Engineer: The target is a DUF503 domain-containing protein from Bacillales: MIVYVEVEYQIPDAHSLKEKRAVLQRMITRTKQKFNVSIAEIDHQNVWQRTRLALAVVSSSKPSAEREINNALHFLQSNPAWEQLEVWRDYF

The starting nanobody, numbered sequentially along its chain, is: QVQLQESGGGLVQAGGSLRLSCVASGRIDSNSIMVWFRQAPGKERKFVAAITDNYINYAESVKGRFTISRDNAKNTVHLQMNSLKPEDTAVYYCHSFNIYTMEQYWGKGTQVTVSS

Folding the sequences together gives this model.
């Protein structure tokens, strides 16, 4: 099964697209290194102070997939540069 | 639009090997998750293996026996199935899911039958 999550963040101290993209790329790269998750920016690519990320996990069991995606979300939430605005979750 | 076509199924004795292929007619990109599922008669469709741009995952029942791989030049995903068991008998489906667009596609399936 596939667990799919969209999460939106505000980055209040980003003063340029360059600053935003540095924060974003670091977090995406680290998330891919630490967890077995697919992750990409899916909206707000040209907005300084916002980003929307999609995450997905494919696993044989829903509890296993949810555990991995929840661990990735907890890591993303540890980033002090951004604040979570919205989380949406679906299953396929 | 993506169309997926599986091939390589057939009848094999227990302990044997088969190699499945899934050819995509449309673009598979770095946002694509490519998955093998299988469905035995009267049972739910079950996850077998997945390959993404950054990870591979297997069902516990196939770890060490099955290997998923991708050939980007040929737009093809493979499932190498070794040490086959009668319990592996099923229709095997290729599936794609794109995390950016949420588009999903399924192949028609290929039958694998493992005799004891």
């Amino acid at each position: 099964m596939i667990v799919y999550v969209e999460v939106e963040y505000q980055i209040p101290d980003a003063h340029s697209l360059k600053e935003k993209r540095a924060v974003l790329q670091r977090m995406i790269t680290r998330t891919k290194q630490k967890f077995n998750v697919s992750i990409a920016e899916i909206d707000h690519q040209n907005v300084w102070q916002r980003t929307r990320l999609a995450l997905a996990v494919v696993s044989s069991s829903k509890p296993s997939a949810e555990r991995e995606i929840n661990n990735a979300l907890h890591f993303l939430q540890s980033n002090p540069a951004w604040e979570q605005l919205e989380v949406w979750r679906d299953y396929f | 639009q993506v169309q997926l076509q599986e091939s390589g199924g057939g009848l094999v004795q227990a302990g044997g090997s088969l190699r499945l292929s899934c050819v995509a007619s449309g673009r598979i990109d770095s946002n694509s998750i490519m998955v093998w599922f299988r469905q035995a008669p009267g049972k739910e469709r079950k996850f077998v293996a997945a390959i993404t741009d950054n990870y591979i995952n297997y069902a516990e029942s196939v770890k060490g026996r099955f290997t998923i791989s991708r050939d980007n030049a040929k737009n093809t995903v493979h499932l190498q199935m070794n040490s086959l068991k009668p319990e592996d008998t099923a229709v095997y489906y290729c599936h794609s899911f794109n995390i950016y667009t949420m588009e999903q596609y399924w192949g028609k399936g290929t039958q694998v039958t493992v005799s004891s």

Analyst: All structures and binding effects here are computed predictions that still need experimental testing.

Engineer: Does the binder gain or lose affinity with T52Q/Y55E?

Analyst: It loses a great deal of predicted affinity. In CDR2, T52 grazes target S38, while Y55 lies against target N36, V37 and S38 and hydrogen-bonds to the V58 backbone. The variant has no reliable pose, and neither change can be blamed alone.

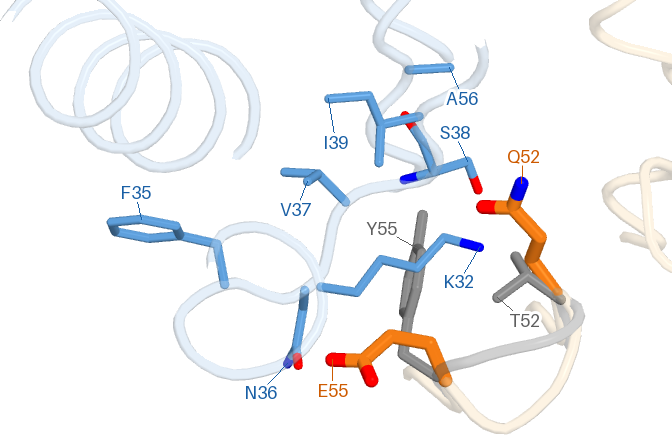
T52Q/Y55E overlaid on the parent's pose near target N36, V37 and S38, with old side chains gray, new ones orange and target residues blue. These views use one predicted model apiece and draw its polar contacts as dashes; the text follows the consensus of the predictions, so the two can differ.

Engineer: Is N31A/D53N enhancing, neutral or detrimental?

Analyst: Strongly detrimental, by prediction. N31 in CDR1 only brushes target A40, but D53 in CDR2 forms a salt bridge with target K32. Removing that negative charge is a plausible cause, though the changes come together and the new pose is uncertain.

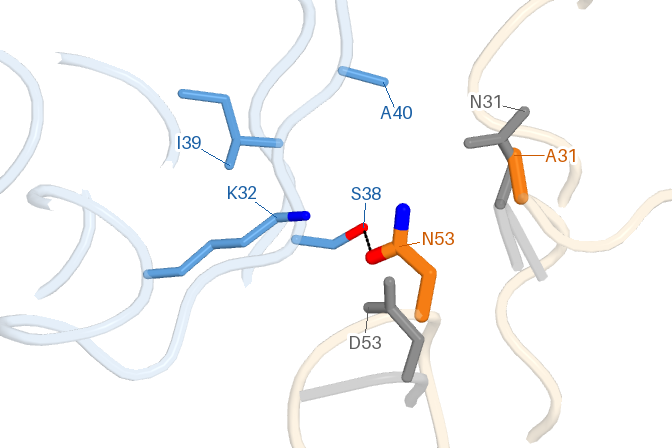
N31A/D53N near target K32 and A40.

Engineer: Does N31L/N54W improve binding, or is it a liability?

Analyst: It's a predicted liability. L31 still just brushes target A40. In CDR2, W54 keeps asparagine's contacts with target K32 and the V37 backbone and adds S38. However, binder D53 loses its salt bridge and Y55 its hydrogen bond, suggesting that the larger ring displaces its neighbours.

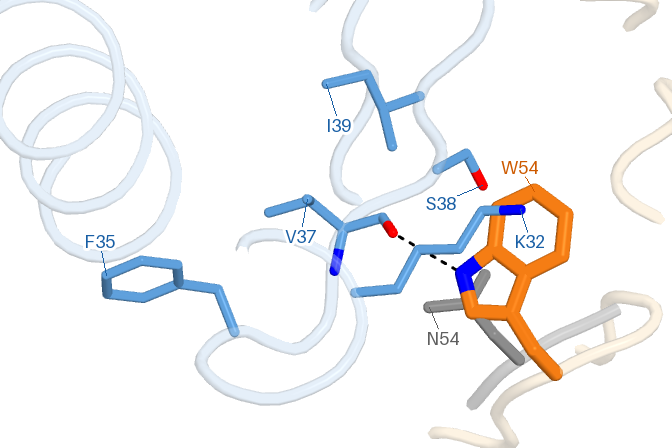
N54W beside target K32, V37 and S38.

Engineer: Would ordering Y55T give me a better binder?

Analyst: No, a much worse one is expected. Threonine retains only target N36 from tyrosine's broad footprint. Binder N57 also trades its hydrogen bond to the target V58 backbone for one to N36, so both links to that backbone disappear.

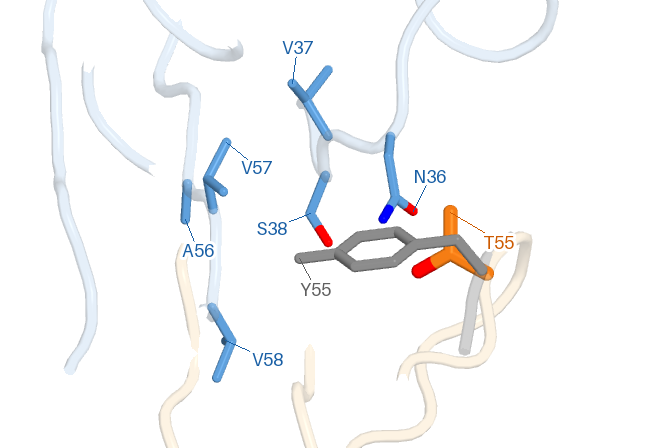
Y55T beside target N36, S38 and V58.

Engineer: Is Y55S a gain-of-affinity change?

Analyst: No, it sharply reduces predicted affinity. Serine hydrogen-bonds to target N36, but the ring's packing goes, and binder positions 55 and 57 again release the target V58 backbone. The new bond apparently cannot compensate.

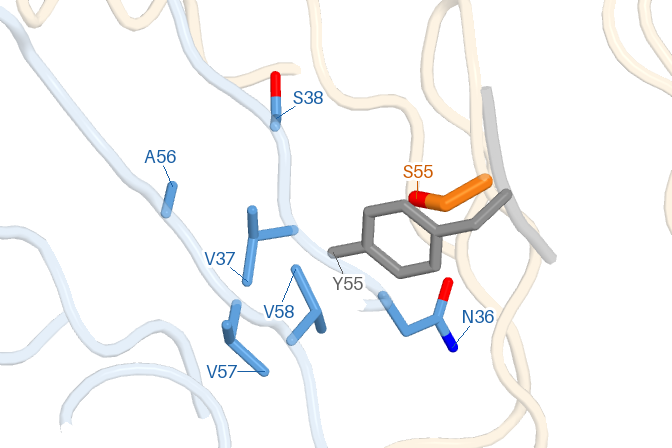
Y55S beside target N36, S38 and V58.

Engineer: Is the binder worse after Y55Q/N57F?

Analyst: Yes, it is predicted to bind far worse. This step replaces both CDR2 residues that hydrogen-bond to the target V58 backbone, and phenylalanine's side chain cannot make such a bond. That may matter, but no dependable pose emerges.

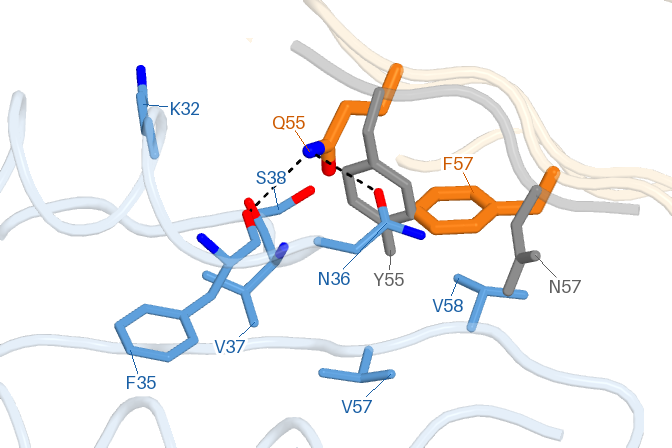
Y55Q/N57F near target N36, V37 and V58.

Engineer: Does N31H gain or lose affinity against the parent?

Analyst: It loses predicted affinity. Histidine, like asparagine, hardly reaches target A40, so the contacts don't explain the loss. The starting design remains the parent.

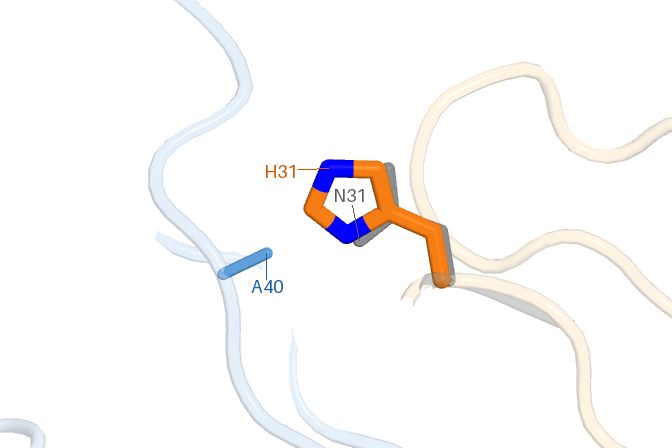
N31H near target A40.

Engineer: How would you classify V35I/Y55G?

Analyst: Enhancing, by prediction, and it becomes the parent. In CDR1, the longer I35 keeps valine's contact with target V58 and also reaches I2. G55 only skims target N36, but binder N54 gains hydrogen bonds to the target K32 and F35 backbones, and the binder I56 backbone bonds to target N36. Glycine's flexibility may let CDR2 settle in a way threonine and serine don't, though neither change is tested alone.

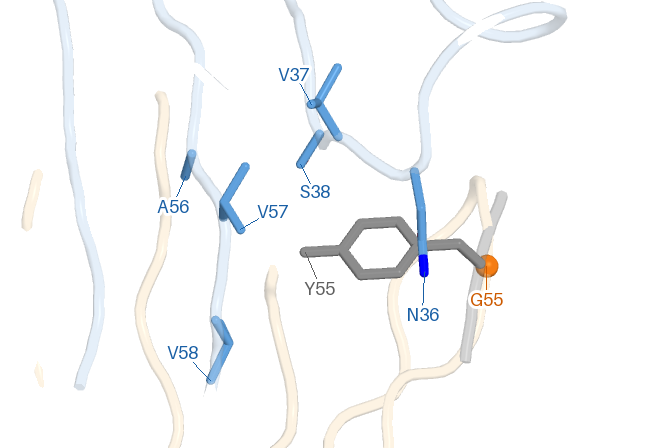
Y55G beside target N36, V37 and S38.

Engineer: Does F97L improve this parent, or is it a liability?

Analyst: It's a severe predicted liability. F97 in CDR3 rests against target I2, Y4 and F92, a hydrophobic, partly aromatic patch on the strands. Leucine yields no trustworthy pose, suggesting that the patch needs a broad ring as well as hydrophobicity.

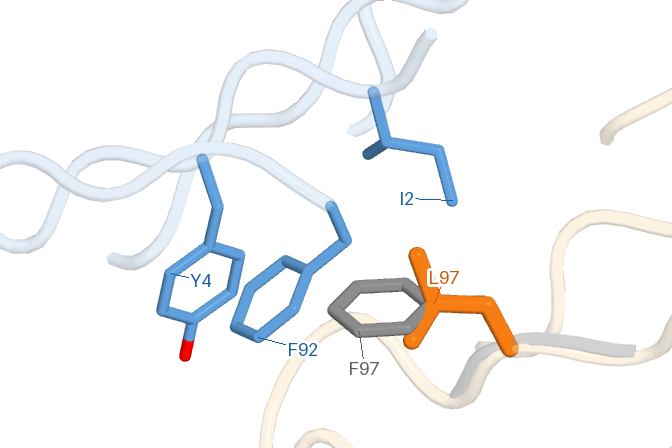
F97L overlaid on the parent's pose beside target I2, Y4 and F92.

Engineer: Would I56V/F97L give me a better binder?

Analyst: No, a far worse one is predicted, again without a clear pose. Binder I56 bonds to target N36 through its backbone, which valine could also do. F97L is highly damaging alone, so the missing ring probably accounts for this.

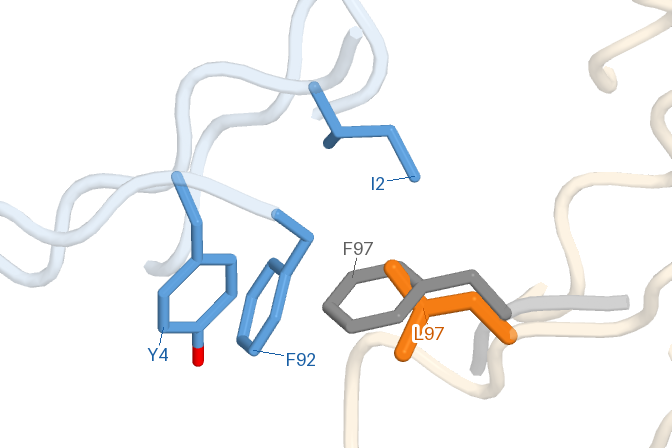
F97L beside target I2, Y4 and F92.

Engineer: Does D53Y/N54E bring a gain in affinity?

Analyst: No, computed affinity falls steeply. The changes remove D53's salt bridge to target K32 and replace N54, which bonds to the target backbone at K32, F35 and V37. Moving the negative charge along the loop apparently cannot substitute, though the new contacts are unresolved.

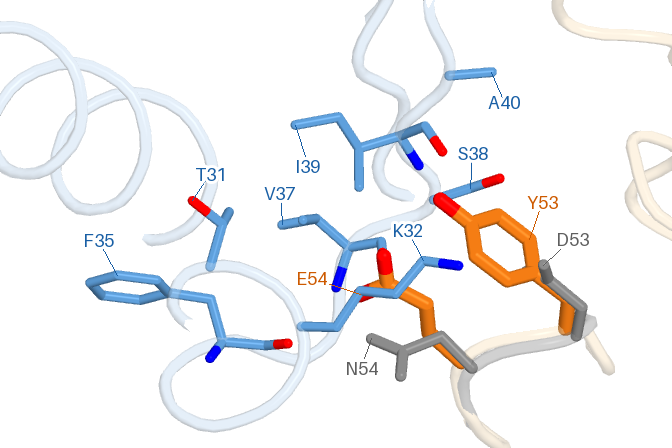
D53Y/N54E overlaid on the parent's pose near target K32, F35 and V37.

Engineer: Is the binder worse than the parent after N54F?

Analyst: Yes, it is expected to bind much worse, and it cannot be placed reliably. Asparagine's compact amide can donate and accept hydrogen bonds, which suits the exposed target backbone. A bulky nonpolar ring probably fits poorly there.

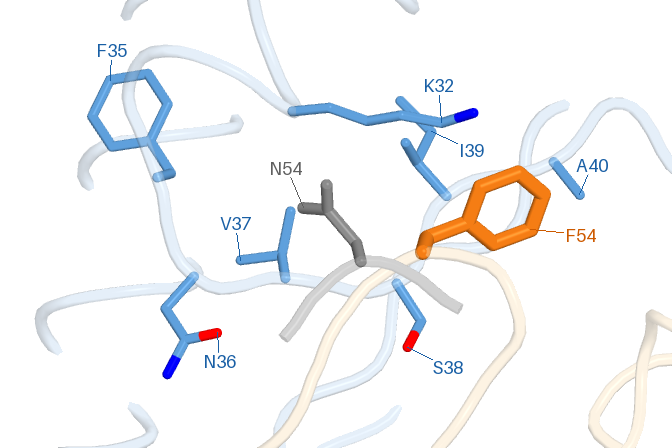
N54F beside target K32, F35 and V37.

Engineer: Does F97E/Y100F gain or lose affinity?

Analyst: It loses heavily in the prediction, with no settled pose. Glutamate brings charge to the position facing target I2, Y4 and F92. In the parent's CDR3, Y100 leans on target I42 and hydrogen-bonds to Q45, and phenylalanine lacks its hydroxyl. Either change could contribute.

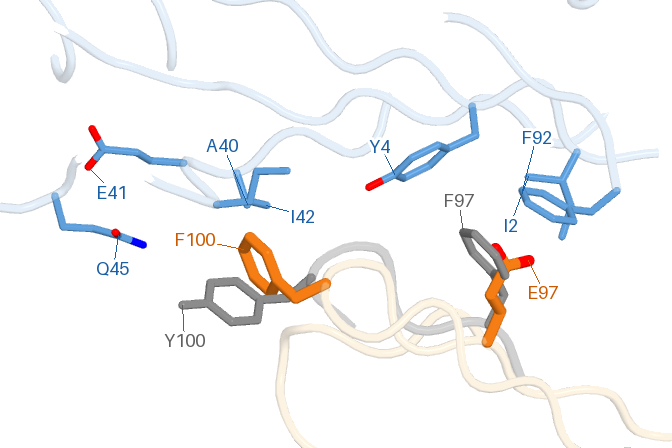
F97E/Y100F overlaid on the parent's pose near target Y4, I42, Q45 and F92.

Engineer: Is N54R enhancing, neutral or detrimental?

Analyst: Strongly detrimental to modelled affinity. Arginine can donate hydrogen bonds, but it is long and would bring positive charge near target K32. Its pose is uncertain, so I can only infer that asparagine's short reach matters along with its polarity.

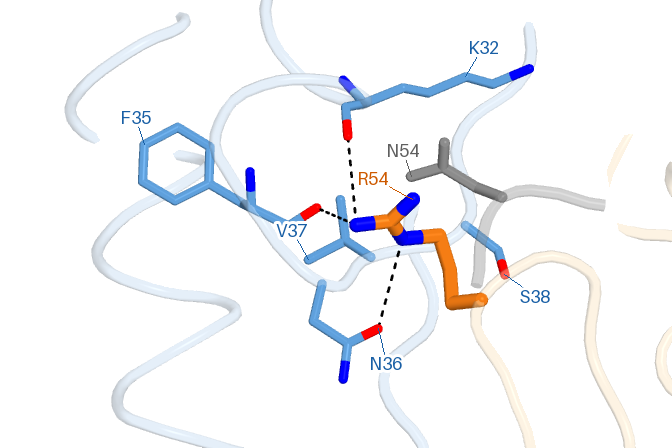
N54R beside target K32, F35 and V37.

Engineer: Does N57Y improve binding, or is it a liability?

Analyst: It's a major predicted liability. Tyrosine replaces the hydrogen bond to the target V58 backbone with one to the N36 backbone and lies against both residues. Meanwhile, binder I33 loses target S38, binder I35 loses target V58, and binder I56 loses its bond to target N36. The ring seems to make its contacts at its neighbours' expense.

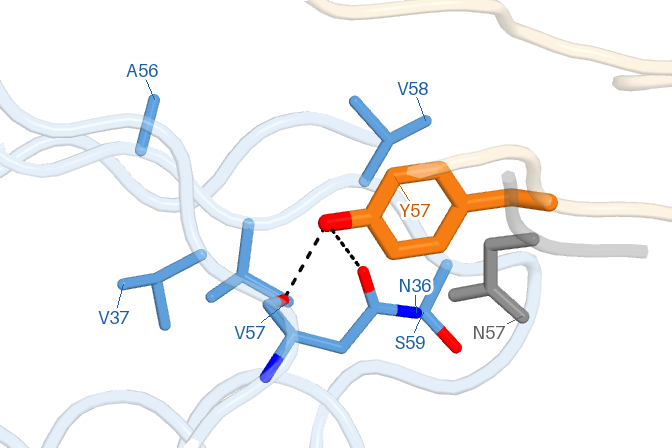
N57Y beside target N36 and V58.

Engineer: Would ordering N57S give me a better binder?

Analyst: Yes, a better one is predicted, and N57S joins V35I/Y55G in the parent. Serine keeps the hydrogen bond to the target V58 backbone and adds one to N36, although binder Q104 loses contact with target F92. A small hydroxyl side chain appears to suit this space.

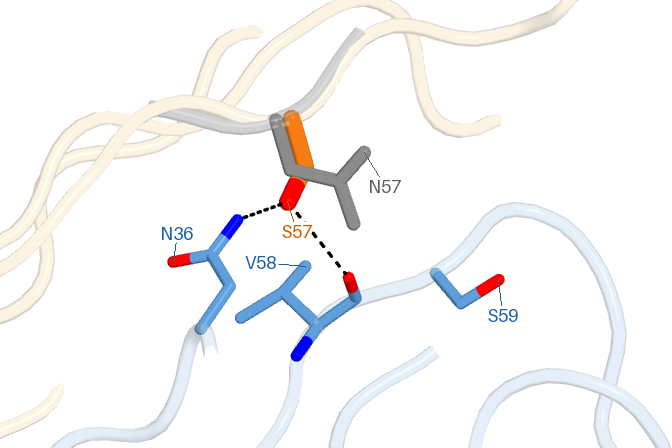
N57S beside target N36, V58 and S59.

Engineer: Does I35L/I56S raise affinity?

Analyst: No, predicted affinity is about the same, so the parent stays. L35 still touches target I2 and V58, and S56 keeps the backbone bond to target N36, which needs no particular side chain. Binder I99 gains packing against target Y4 while binder S57 loses its N36 bond, perhaps offsetting each other.

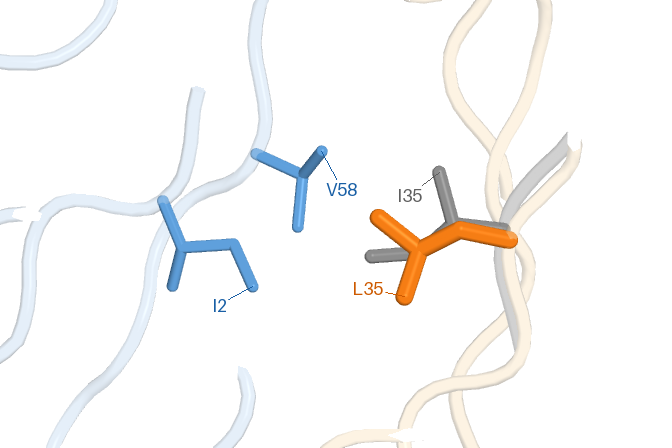
I35L beside target I2 and V58.

Engineer: Is the binder worse after Y100G?

Analyst: Yes, it is predicted to bind worse. Glycine scarcely reaches target I42 and loses the hydrogen bond to Q45, so tyrosine's ring, its hydroxyl or both probably contribute.

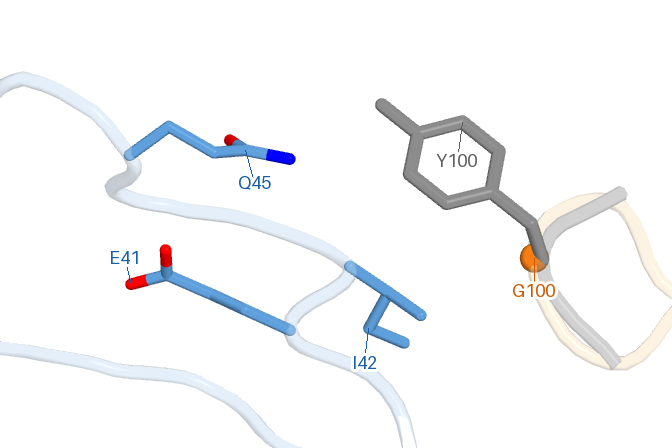
Y100G near target I42 and Q45.

Engineer: Which design is best overall?

Analyst: V35I/Y55G/N57S, which has a confidently modelled interface and is predicted to bind better than the start: QVQLQESGGGLVQAGGSLRLSCVASGRIDSNSIMIWFRQAPGKERKFVAAITDNGISYAESVKGRFTISRDNAKNTVHLQMNSLKPEDTAVYYCHSFNIYTMEQYWGKGTQVTVSS

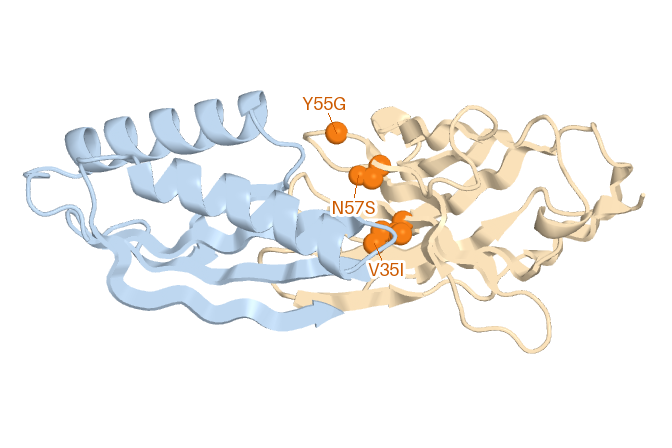
The final complex, with the target pale blue, the binder pale orange and the side chains that differ from the start as orange spheres.

Engineer: What does this target want from a binder?

Analyst: The predictions favor hydrophobic cover over its strands. Binder F97 supplies an aromatic ring for target I2, Y4 and F92, isoleucine or leucine at binder position 35 spans target I2 and V58, and binder Y100 reaches target I42 and Q45. Binder I33, F47 and A50 also surround target V58, and binder I99 and M102 meet target Y4, though no step tests those positions.

In CDR2, they favor compact polar side chains: D53 opposite target K32, N54 against the target backbone at K32, F35 and V37, and S57 linking target N36 and V58. Binder position 56 contributes through its backbone, and glycine at 55 is favored in combination with I35.

They argue against bulky residues at binder positions 54 and 57, histidine at 31, serine or threonine in place of Y55, and removing the rings at 97 or 100. A new contact is worth judging by what the neighbouring residues gain or lose with it.